# Side-chain swaps in a nanobody against a molybdopterin synthase sulfur carrier subunit

The nanobody covered a largely hydrophobic surface of β-strands and adjoining loops, bordered by an acidic loop and a short stretch of helix. This surface belonged to the molybdopterin synthase sulfur carrier subunit from Agaricomycotina. All structures were modeled, and every statement about binding is a prediction drawn from those models rather than a measurement.

Target sequence: MKPITVLYFASIRTHLGIEQESFPAPSTLSKVKAEIVSRHPDDKTKSILEGCMWSVGDEMADEDEDGDKEIKGGVVVAVIPPVSGG

Starting nanobody: QVQLVETGGGLVQPGGSLKLSCAASGSLSRFSILGWYRQAPGKQRELVATMVLTIPLISEDSVKGRFTISRDNAKNTVYLQMNSLKPEDTAVYYCNAKRTRYGLEDYWGQGTQVTVSS

Co-folded model of the target and the binder:
């Protein structure tokens, strides 16, 4: 089964120094976020992720409403940190 | 197969402006992530600006406030407006488009040269 691909942008991309990361499928947004924190346990990663928006596939996702919905293999998740002034 | 073609590069003096265009051969609306990358001689390619769905993001602090990414779905075109250009912005600029619905599909243009020289 193809993995879930997480793409990093803006401050999280710069902080981690990586463009993307693969995660086991199937999963959920809550599990993916938790696994990102597990792999990158520094306080700055946690801080950036708390303010992020997320997309799953080609749609914006809400952590509270969509956090436990299934994410299938091959799906792309984007981590979208807050933009200043935005 | 989608093709991306960049135009709008050229020679410009410091402080000048350029607007890059990236024409897609297919419908641009199928791409959830659009981006502009640049590669200077002897350096690694770097992400400059991206649009994730409808959210524009600037990835390089050195261009924040000077560069703006936008799209025109009717013209199947992505733009990079570059203002207050500096010699360090000299690079080949590449357009990138990604589909993310069923796996990651990644498409690249061939690049357009931007040269900022006094």
């Amino acid at each position: 089964m193809k993995p879930i691909t997480v793409l990093y942008f803006a401050s999280i991309r710069t902080h981690l120094g990586i463009e993307q990361e693969s995660f086991p499928a199937p999963s959920t947004l809550s599990k993916v976020k938790a696994e990102i924190v597990s792999r990158h346990p520094d306080d700055k990663t946690k801080s950036i992720l708390e303010g992020c928006m997320w997309s799953v596939g080609d749609e914006m996702a809400d952590e509270d409403e969509d956090g436990d919905k299934e994410i299938k293999g091959g799906v792309v998740v984007a981590v979208i940190p807050p933009v200043s002034g935005g | 197969q989608v093709q991306l073609v960049e135009t709008g590069g050229g020679l410009v003096q410091p402080g000048g402006s350029l607007k890059l265009s990236c024409a897609a051969s297919g419908s641009l609306s199928r791409f959830s992530i659009l981006g502009w990358y640049r590669q200077a001689p002897g350096k690694q390619r770097e992400l400059v600006a991206t649009m994730v769905l409808t959210i524009p993001l600037i990835s390089e602090d050195s261009v924040k406030g000077r560069f703006t990414i936008s799209r025109d779905n009717a013209k199947n075109t992505v733009y990079l407006q570059m203002n207050s250009l500096k010699p360090e912005d000299t690079a080949v600029y590449y357009c990138n488009a990604k589909r993310t619905r069923y796996g990651l599909e990644d498409y690249w243009g061939q690049g357009t040269q931007v040269t900022v020289s006094s």

Residues are numbered sequentially along each chain, without an antibody numbering scheme. In the starting model, binder Ile33, Leu47, Thr50, Val52 and Leu57 gathered around target Phe9. The binder's CDR2 also covered target Met53, Met60 and Ile80, its CDR3 lay over target Leu7 and Val76, and all three CDRs met target Asp58. Each step was made on the best design at that point, called the current lead, and compared with it.

## 1. I55V

The CDR2 swap I55V left predicted binding essentially unchanged, and the starting design remained the current lead. Binder Ile55 had rested against target Met53, Met60 and Ile80. Valine, one carbon smaller, kept Met53 and Ile80 but no longer reached Met60, suggesting that this particular contact contributed little.

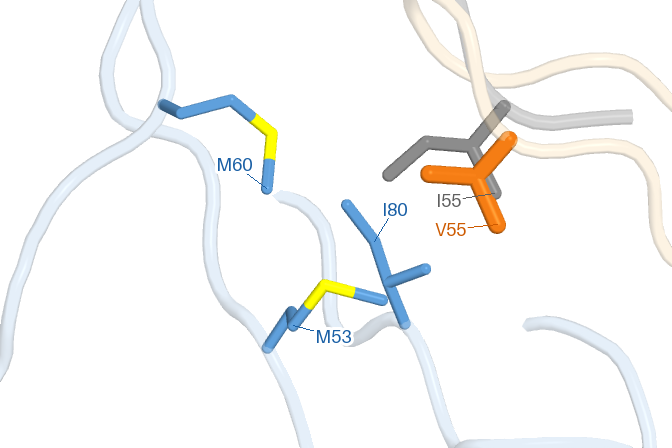
The I55V swap, with the old side chain in gray, the new one in orange, and target Met53, Met60 and Ile80 in blue. Each close-up shows one of several predicted models, with close polar atoms joined by dashes; a bond that most other predictions lack is treated as absent in the text.

## 2. S32G

With S32G in CDR1, computed binding went down, and the swap was dropped. Binder Ser32 had sat against target Asp58, which glycine only grazed. Binder Leu53 gained a contact with target Ser55, but this apparently did not offset the missing side chain or the added flexibility of glycine.

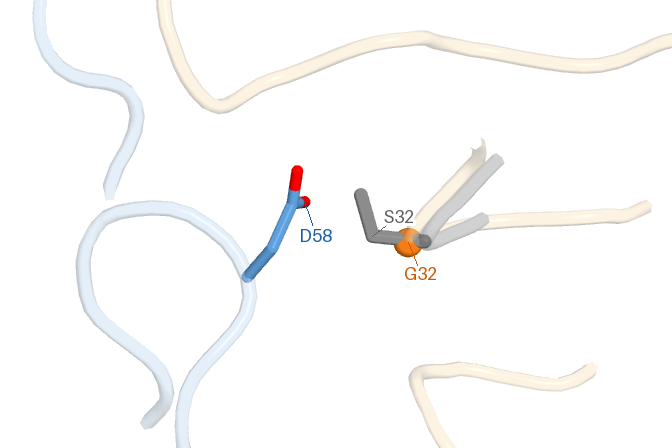
The S32G swap beside target Asp58.

## 3. T100F

T100F, in CDR3, brought a large predicted loss and was discarded. Binder Thr100 had formed a hydrogen bond to the backbone of target Gly57 while leaning on target Val76. The variant could not be placed reliably on the target, so its contacts were unknown. Phenylalanine lacks the hydroxyl and is much bulkier, and either difference could have mattered.

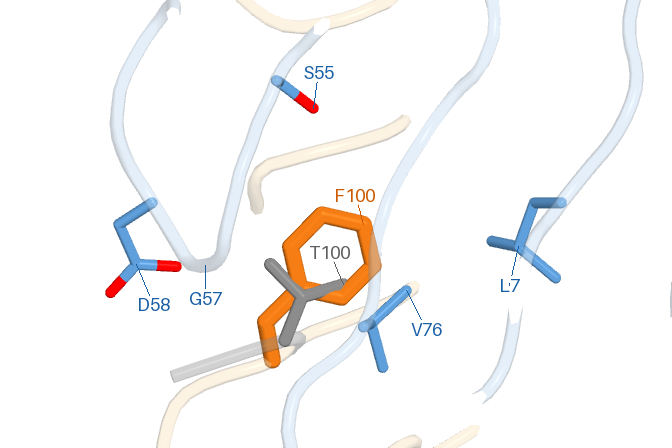
The T100F swap with target Leu7, Ser55, Gly57, Asp58 and Val76.

## 4. V52L

The CDR2 swap V52L was predicted to destabilize the complex substantially, so valine stayed. Binder Val52 had touched both Phe9 and Ile80 of the target, whereas leucine retained only Ile80. A new hydrogen bond between binder Ser32 and target Asp58 did not compensate. Leucine is also hydrophobic but branches farther from the backbone, so its shape probably fitted less well beside the aromatic ring.

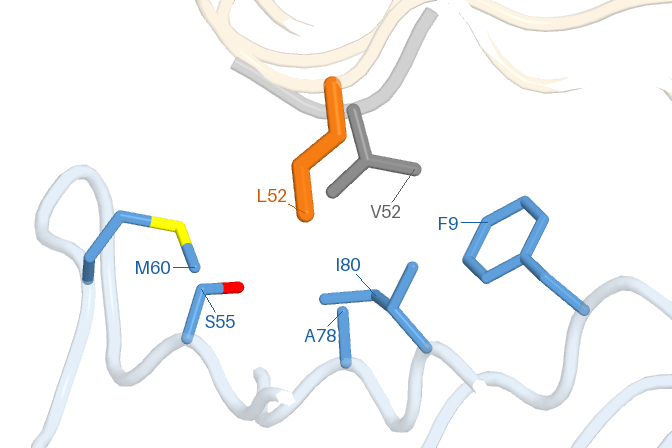
The V52L swap among target Phe9, Ser55, Met60, Ala78 and Ile80.

## 5. T100H

Computed binding fell sharply with T100H, which was not kept. As with phenylalanine, the model gave no dependable arrangement of the complex. Histidine can form hydrogen bonds, so polarity alone seemed insufficient. The space between target Gly57 and Val76 more likely suited the compact shape of binder Thr100 than a ring.

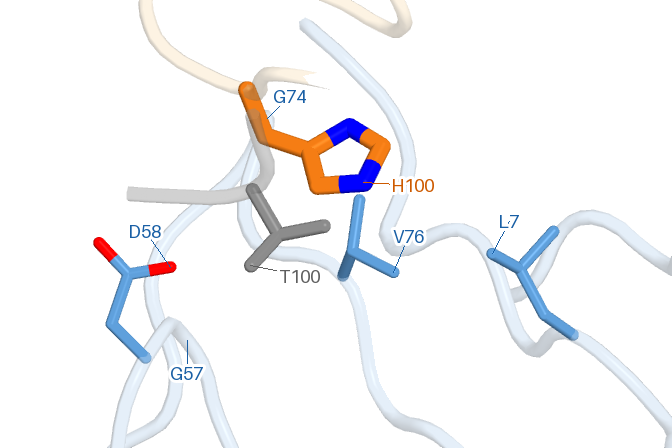
The T100H swap with target Leu7, Gly57, Asp58, Gly74 and Val76.

## 6. S32L

S32L greatly reduced predicted binding and was set aside. Binder Ser32 had contacted target Asp58, but with leucine the nanobody's placement became too uncertain to interpret. A larger, nonpolar side chain was plausibly a poor neighbor for the carboxylate. Together with the glycine result, this pointed to a preference for a small polar side chain.

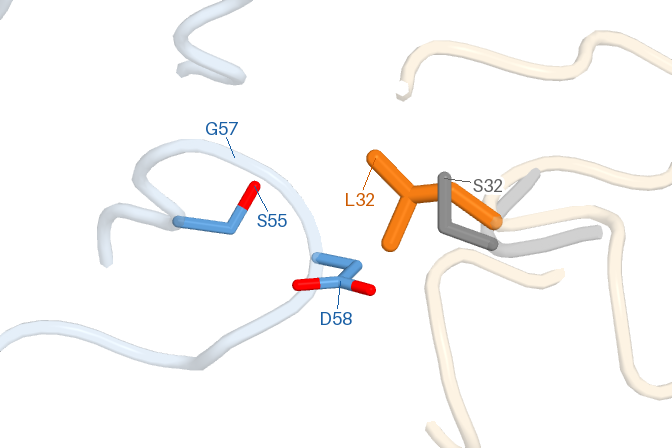
The S32L swap near target Ser55, Gly57 and Asp58.

## 7. G103R

G103R, in CDR3, produced a predicted gain, and the variant became the current lead. Binder Gly103 had only skimmed target Gly74 and Val76. The arginine lay close to target Lys2, a pairing of positive charges that would ordinarily be unfavorable. The contacts therefore did not explain the improvement.

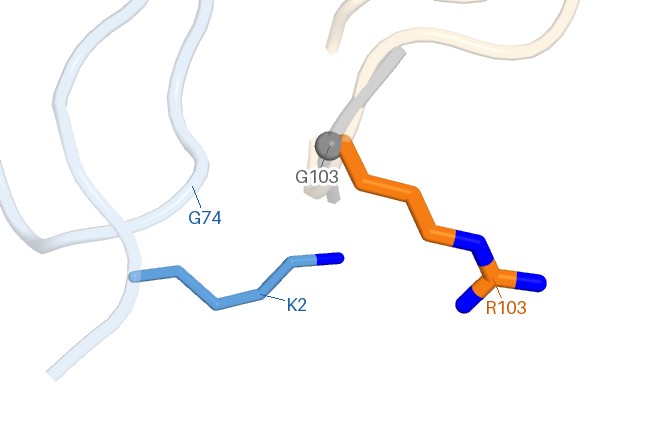
The G103R swap with target Lys2 and Gly74.

## 8. S32T

Predicted binding was about the same after S32T, and the current lead kept serine. Threonine preserved the contact with target Asp58, consistent with room for a small hydroxyl-bearing residue. Elsewhere, binder Leu53 lost its contact with target Asp58, and binder Arg103 was no longer close to target Lys2. These shifts were either minor or offset each other.

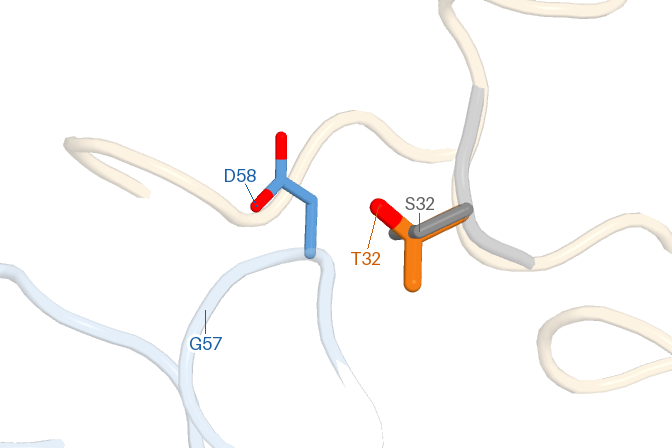
The S32T swap beside target Gly57 and Asp58.

## 9. L53S

A large predicted loss followed the CDR2 swap L53S, and leucine was retained. Binder Leu53 had stretched along target Asp58, Glu59 and Met60, while serine reached only Met60. Although this target loop is acidic, its backbone and side-chain carbons offer surface for packing, which the short serine probably left uncovered.

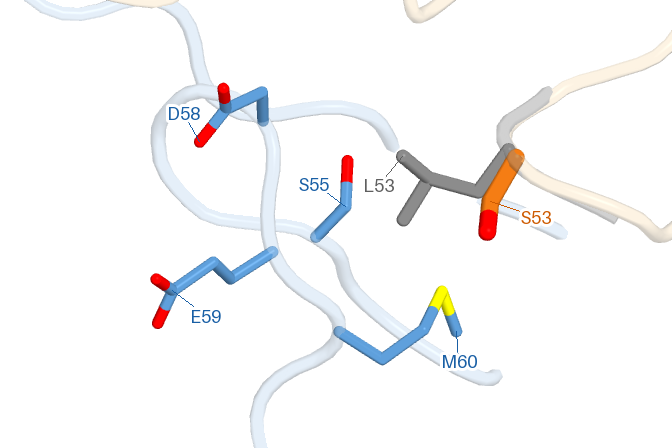
The L53S swap with target Ser55, Asp58, Glu59 and Met60.

## 10. I55A

I55A was predicted to destabilize the complex markedly and was not carried forward. Where binder Ile55 had nestled among target Met53, Met60 and Ile80, alanine made only glancing contact with Met53 and Ile80. Since valine had been tolerated, the position appeared to need enough hydrophobic bulk to engage those two residues.

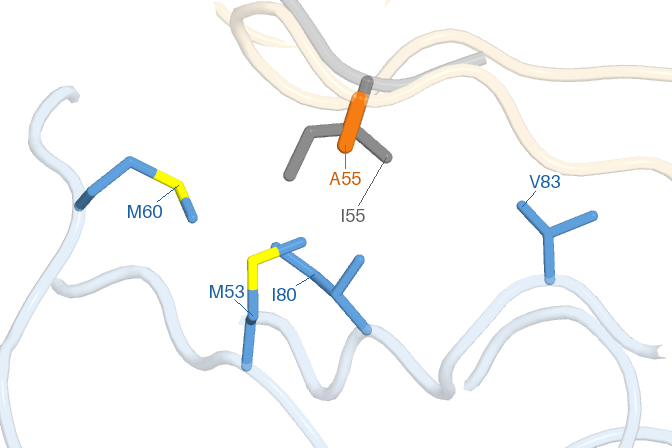
The I55A swap among target Met53, Met60, Ile80 and Val83.

## 11. I55V

I55V, now made on the lead carrying G103R, again had no appreciable effect on computed binding, and isoleucine stayed. As before, valine gave up target Met60 while holding target Met53 and Ile80. This supported the inference that the latter contacts were the important ones for binder position 55.

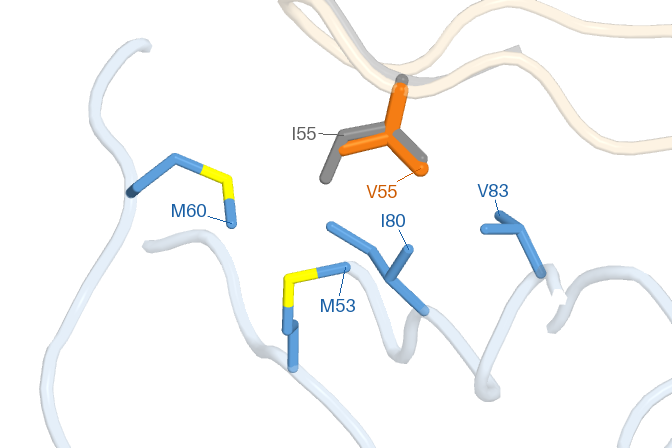
The I55V swap with target Met53, Met60, Ile80 and Val83.

## 12. P56L

With P56L in CDR2, computed binding went down steeply, and the swap was rejected. Proline and leucine each made only marginal contact with target Val83, so the contacts did not account for the loss. One possibility is that the rigid binder Pro56 held its neighbors, Ile55 and Leu57, in position against the target.

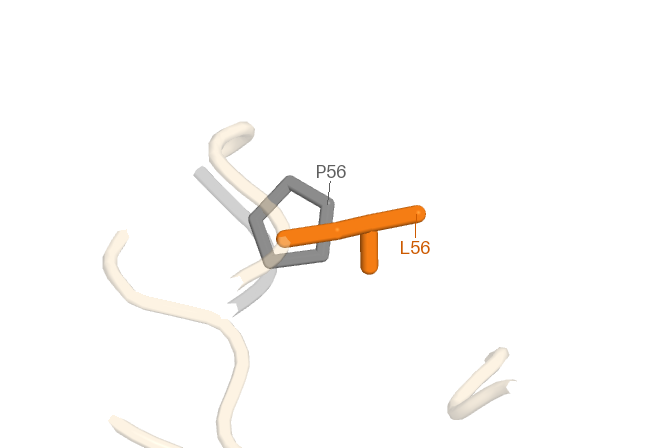
The P56L swap, with no target residue near enough to be drawn.

## 13. S32T, V52I and R101K

Made together, S32T, V52I and R101K improved predicted binding, and all three entered the current lead. Binder Thr32 kept the contact with target Asp58. Binder Ile52 touched both Phe9 and Ile80 of the target, as valine had and leucine had not. In CDR3, binder Lys101 still lay against target Asp58 but lacked the salt bridge that arginine had made.

Isoleucine adds a carbon while keeping valine's branching next to the backbone, which may have filled the site better. However, no single swap could be credited. S32T alone had been neutral, and the other two were never tested separately.

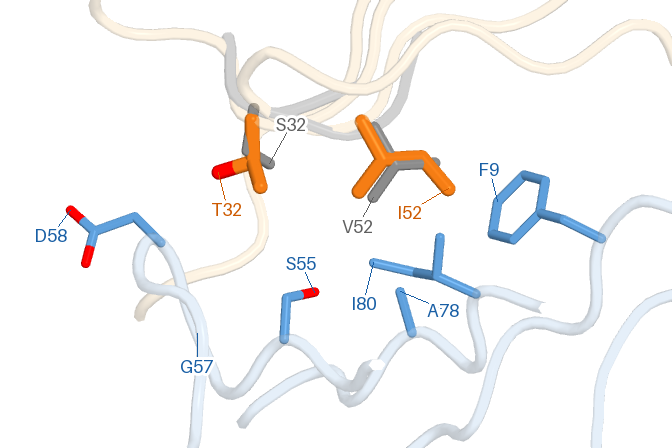
The V52I and S32T swaps with target Phe9, Ser55, Gly57, Asp58, Ala78 and Ile80.

## 14. D106T

The CDR3 swap D106T gave neither a predicted gain nor a loss, and the current lead stood. Neither aspartate nor threonine had a persistent contact with the target. Removing a negative charge at this binder position thus seemed to matter little to the interface.

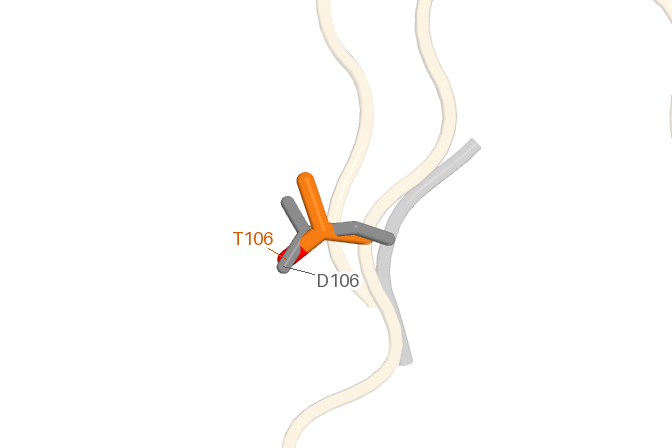
The D106T swap, with no target residue within drawing distance.

## 15. S59D

S59D, in CDR2, was predicted to stabilize the complex and was adopted into the current lead. Binder Ser59 had scarcely reached target Ala10 and Thr14. Aspartate settled against Ala10 and formed a hydrogen bond to its backbone, and binder Ile52 gained a contact with target Ala78. A carboxylate is a good acceptor for an exposed backbone amide in a loop, so the gain may have reflected both this new anchor and closer packing nearby.

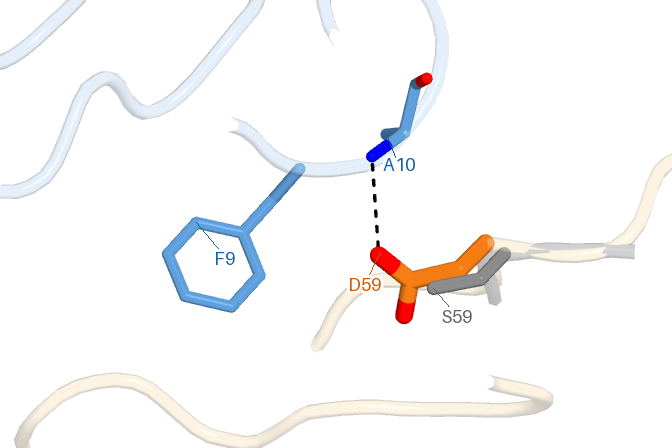
The S59D swap beside target Phe9 and Ala10.

## 16. R103E

Computed binding held roughly level with the charge reversal R103E, so arginine remained. In the current lead, binder Arg103 only brushed target Lys2, Gly74 and Val76, whereas glutamate formed a salt bridge with Lys2. Exposed salt bridges often yield little because both partners must shed water, which may have been the case here. Opposite charges fared alike, making charge an unlikely reason for the earlier gain over glycine.

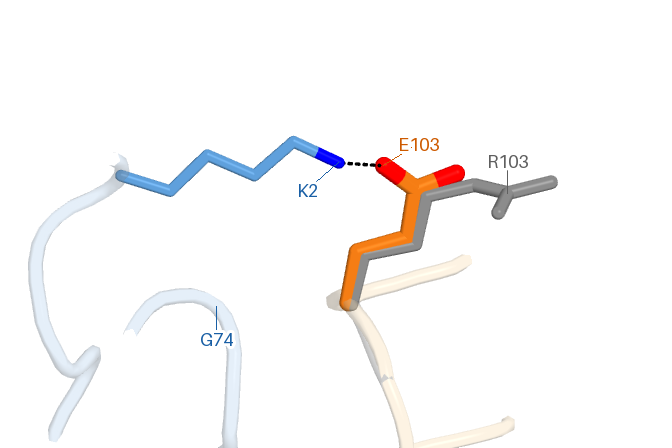
The R103E swap with target Lys2 and Gly74.

## 17. I52K, K101H and R103F

The combination of I52K, K101H and R103F caused a large predicted loss and was discarded. The nanobody sat differently on the target. Binder Lys52 had no lasting contact, whereas isoleucine had engaged target Phe9, Ala78 and Ile80. Binder His101 lay against target Glu59 instead of Asp58, and binder Phe103 met target Val56, Glu59, Asp66 and Lys69. Both also formed backbone hydrogen bonds to Glu59.

Placing a charge in the hydrophobic cluster was a plausible cause of the rearrangement, but the effects of the three swaps could not be separated.

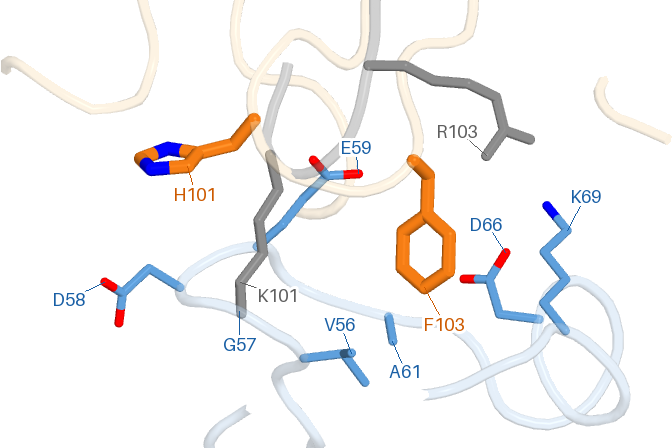
The R103F and K101H swaps, with the old binder laid onto the new pose, near target Val56, Asp58, Glu59, Asp66 and Lys69.

## The final design

The best design overall was the lead from step 15, carrying S32T, V52I, S59D, R101K and G103R. Its predicted binding was greatly improved over the start, and its interface was modeled with confidence.

Final nanobody: QVQLVETGGGLVQPGGSLKLSCAASGSLSRFTILGWYRQAPGKQRELVATMILTIPLIDEDSVKGRFTISRDNAKNTVYLQMNSLKPEDTAVYYCNAKRTKYRLEDYWGQGTQVTVSS

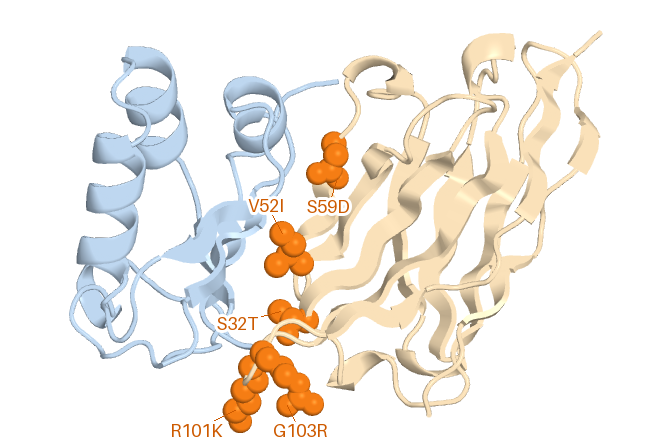
The whole final complex, with the target in pale blue, the binder in pale orange, and side chains that differ from the start as orange spheres.

## What this target wants from a binder

The predictions favored closely fitted hydrophobic side chains over target Phe9, Met53 and Ile80. Binder position 52 suited a β-branched valine or isoleucine, position 55 needed about the bulk of valine or isoleucine, and Leu53 covered the target loop from Asp58 to Met60. Binder Pro56 was favored despite little direct contact. Binder Ile33, Leu47, Thr50 and Leu57 surrounded target Phe9, and binder Lys98 and Leu104 covered target Leu7, although none of these was varied.

Around that core, the models favored compact polar residues: binder Asp59 and Thr100 bonding to the target backbone at Ala10 and Gly57, respectively, and serine or threonine at binder position 32 beside target Asp58. Salt bridges were a poor guide, since an improved design lost one at binder position 101 and gaining one at position 103 made no evident difference.

The predictions argued against rings at binder position 100, glycine or leucine at 32, leucine at 52 or 56, and very short side chains at 53 or 55. Less certainly, they also argued against a charge at position 52, within the hydrophobic center of the interface.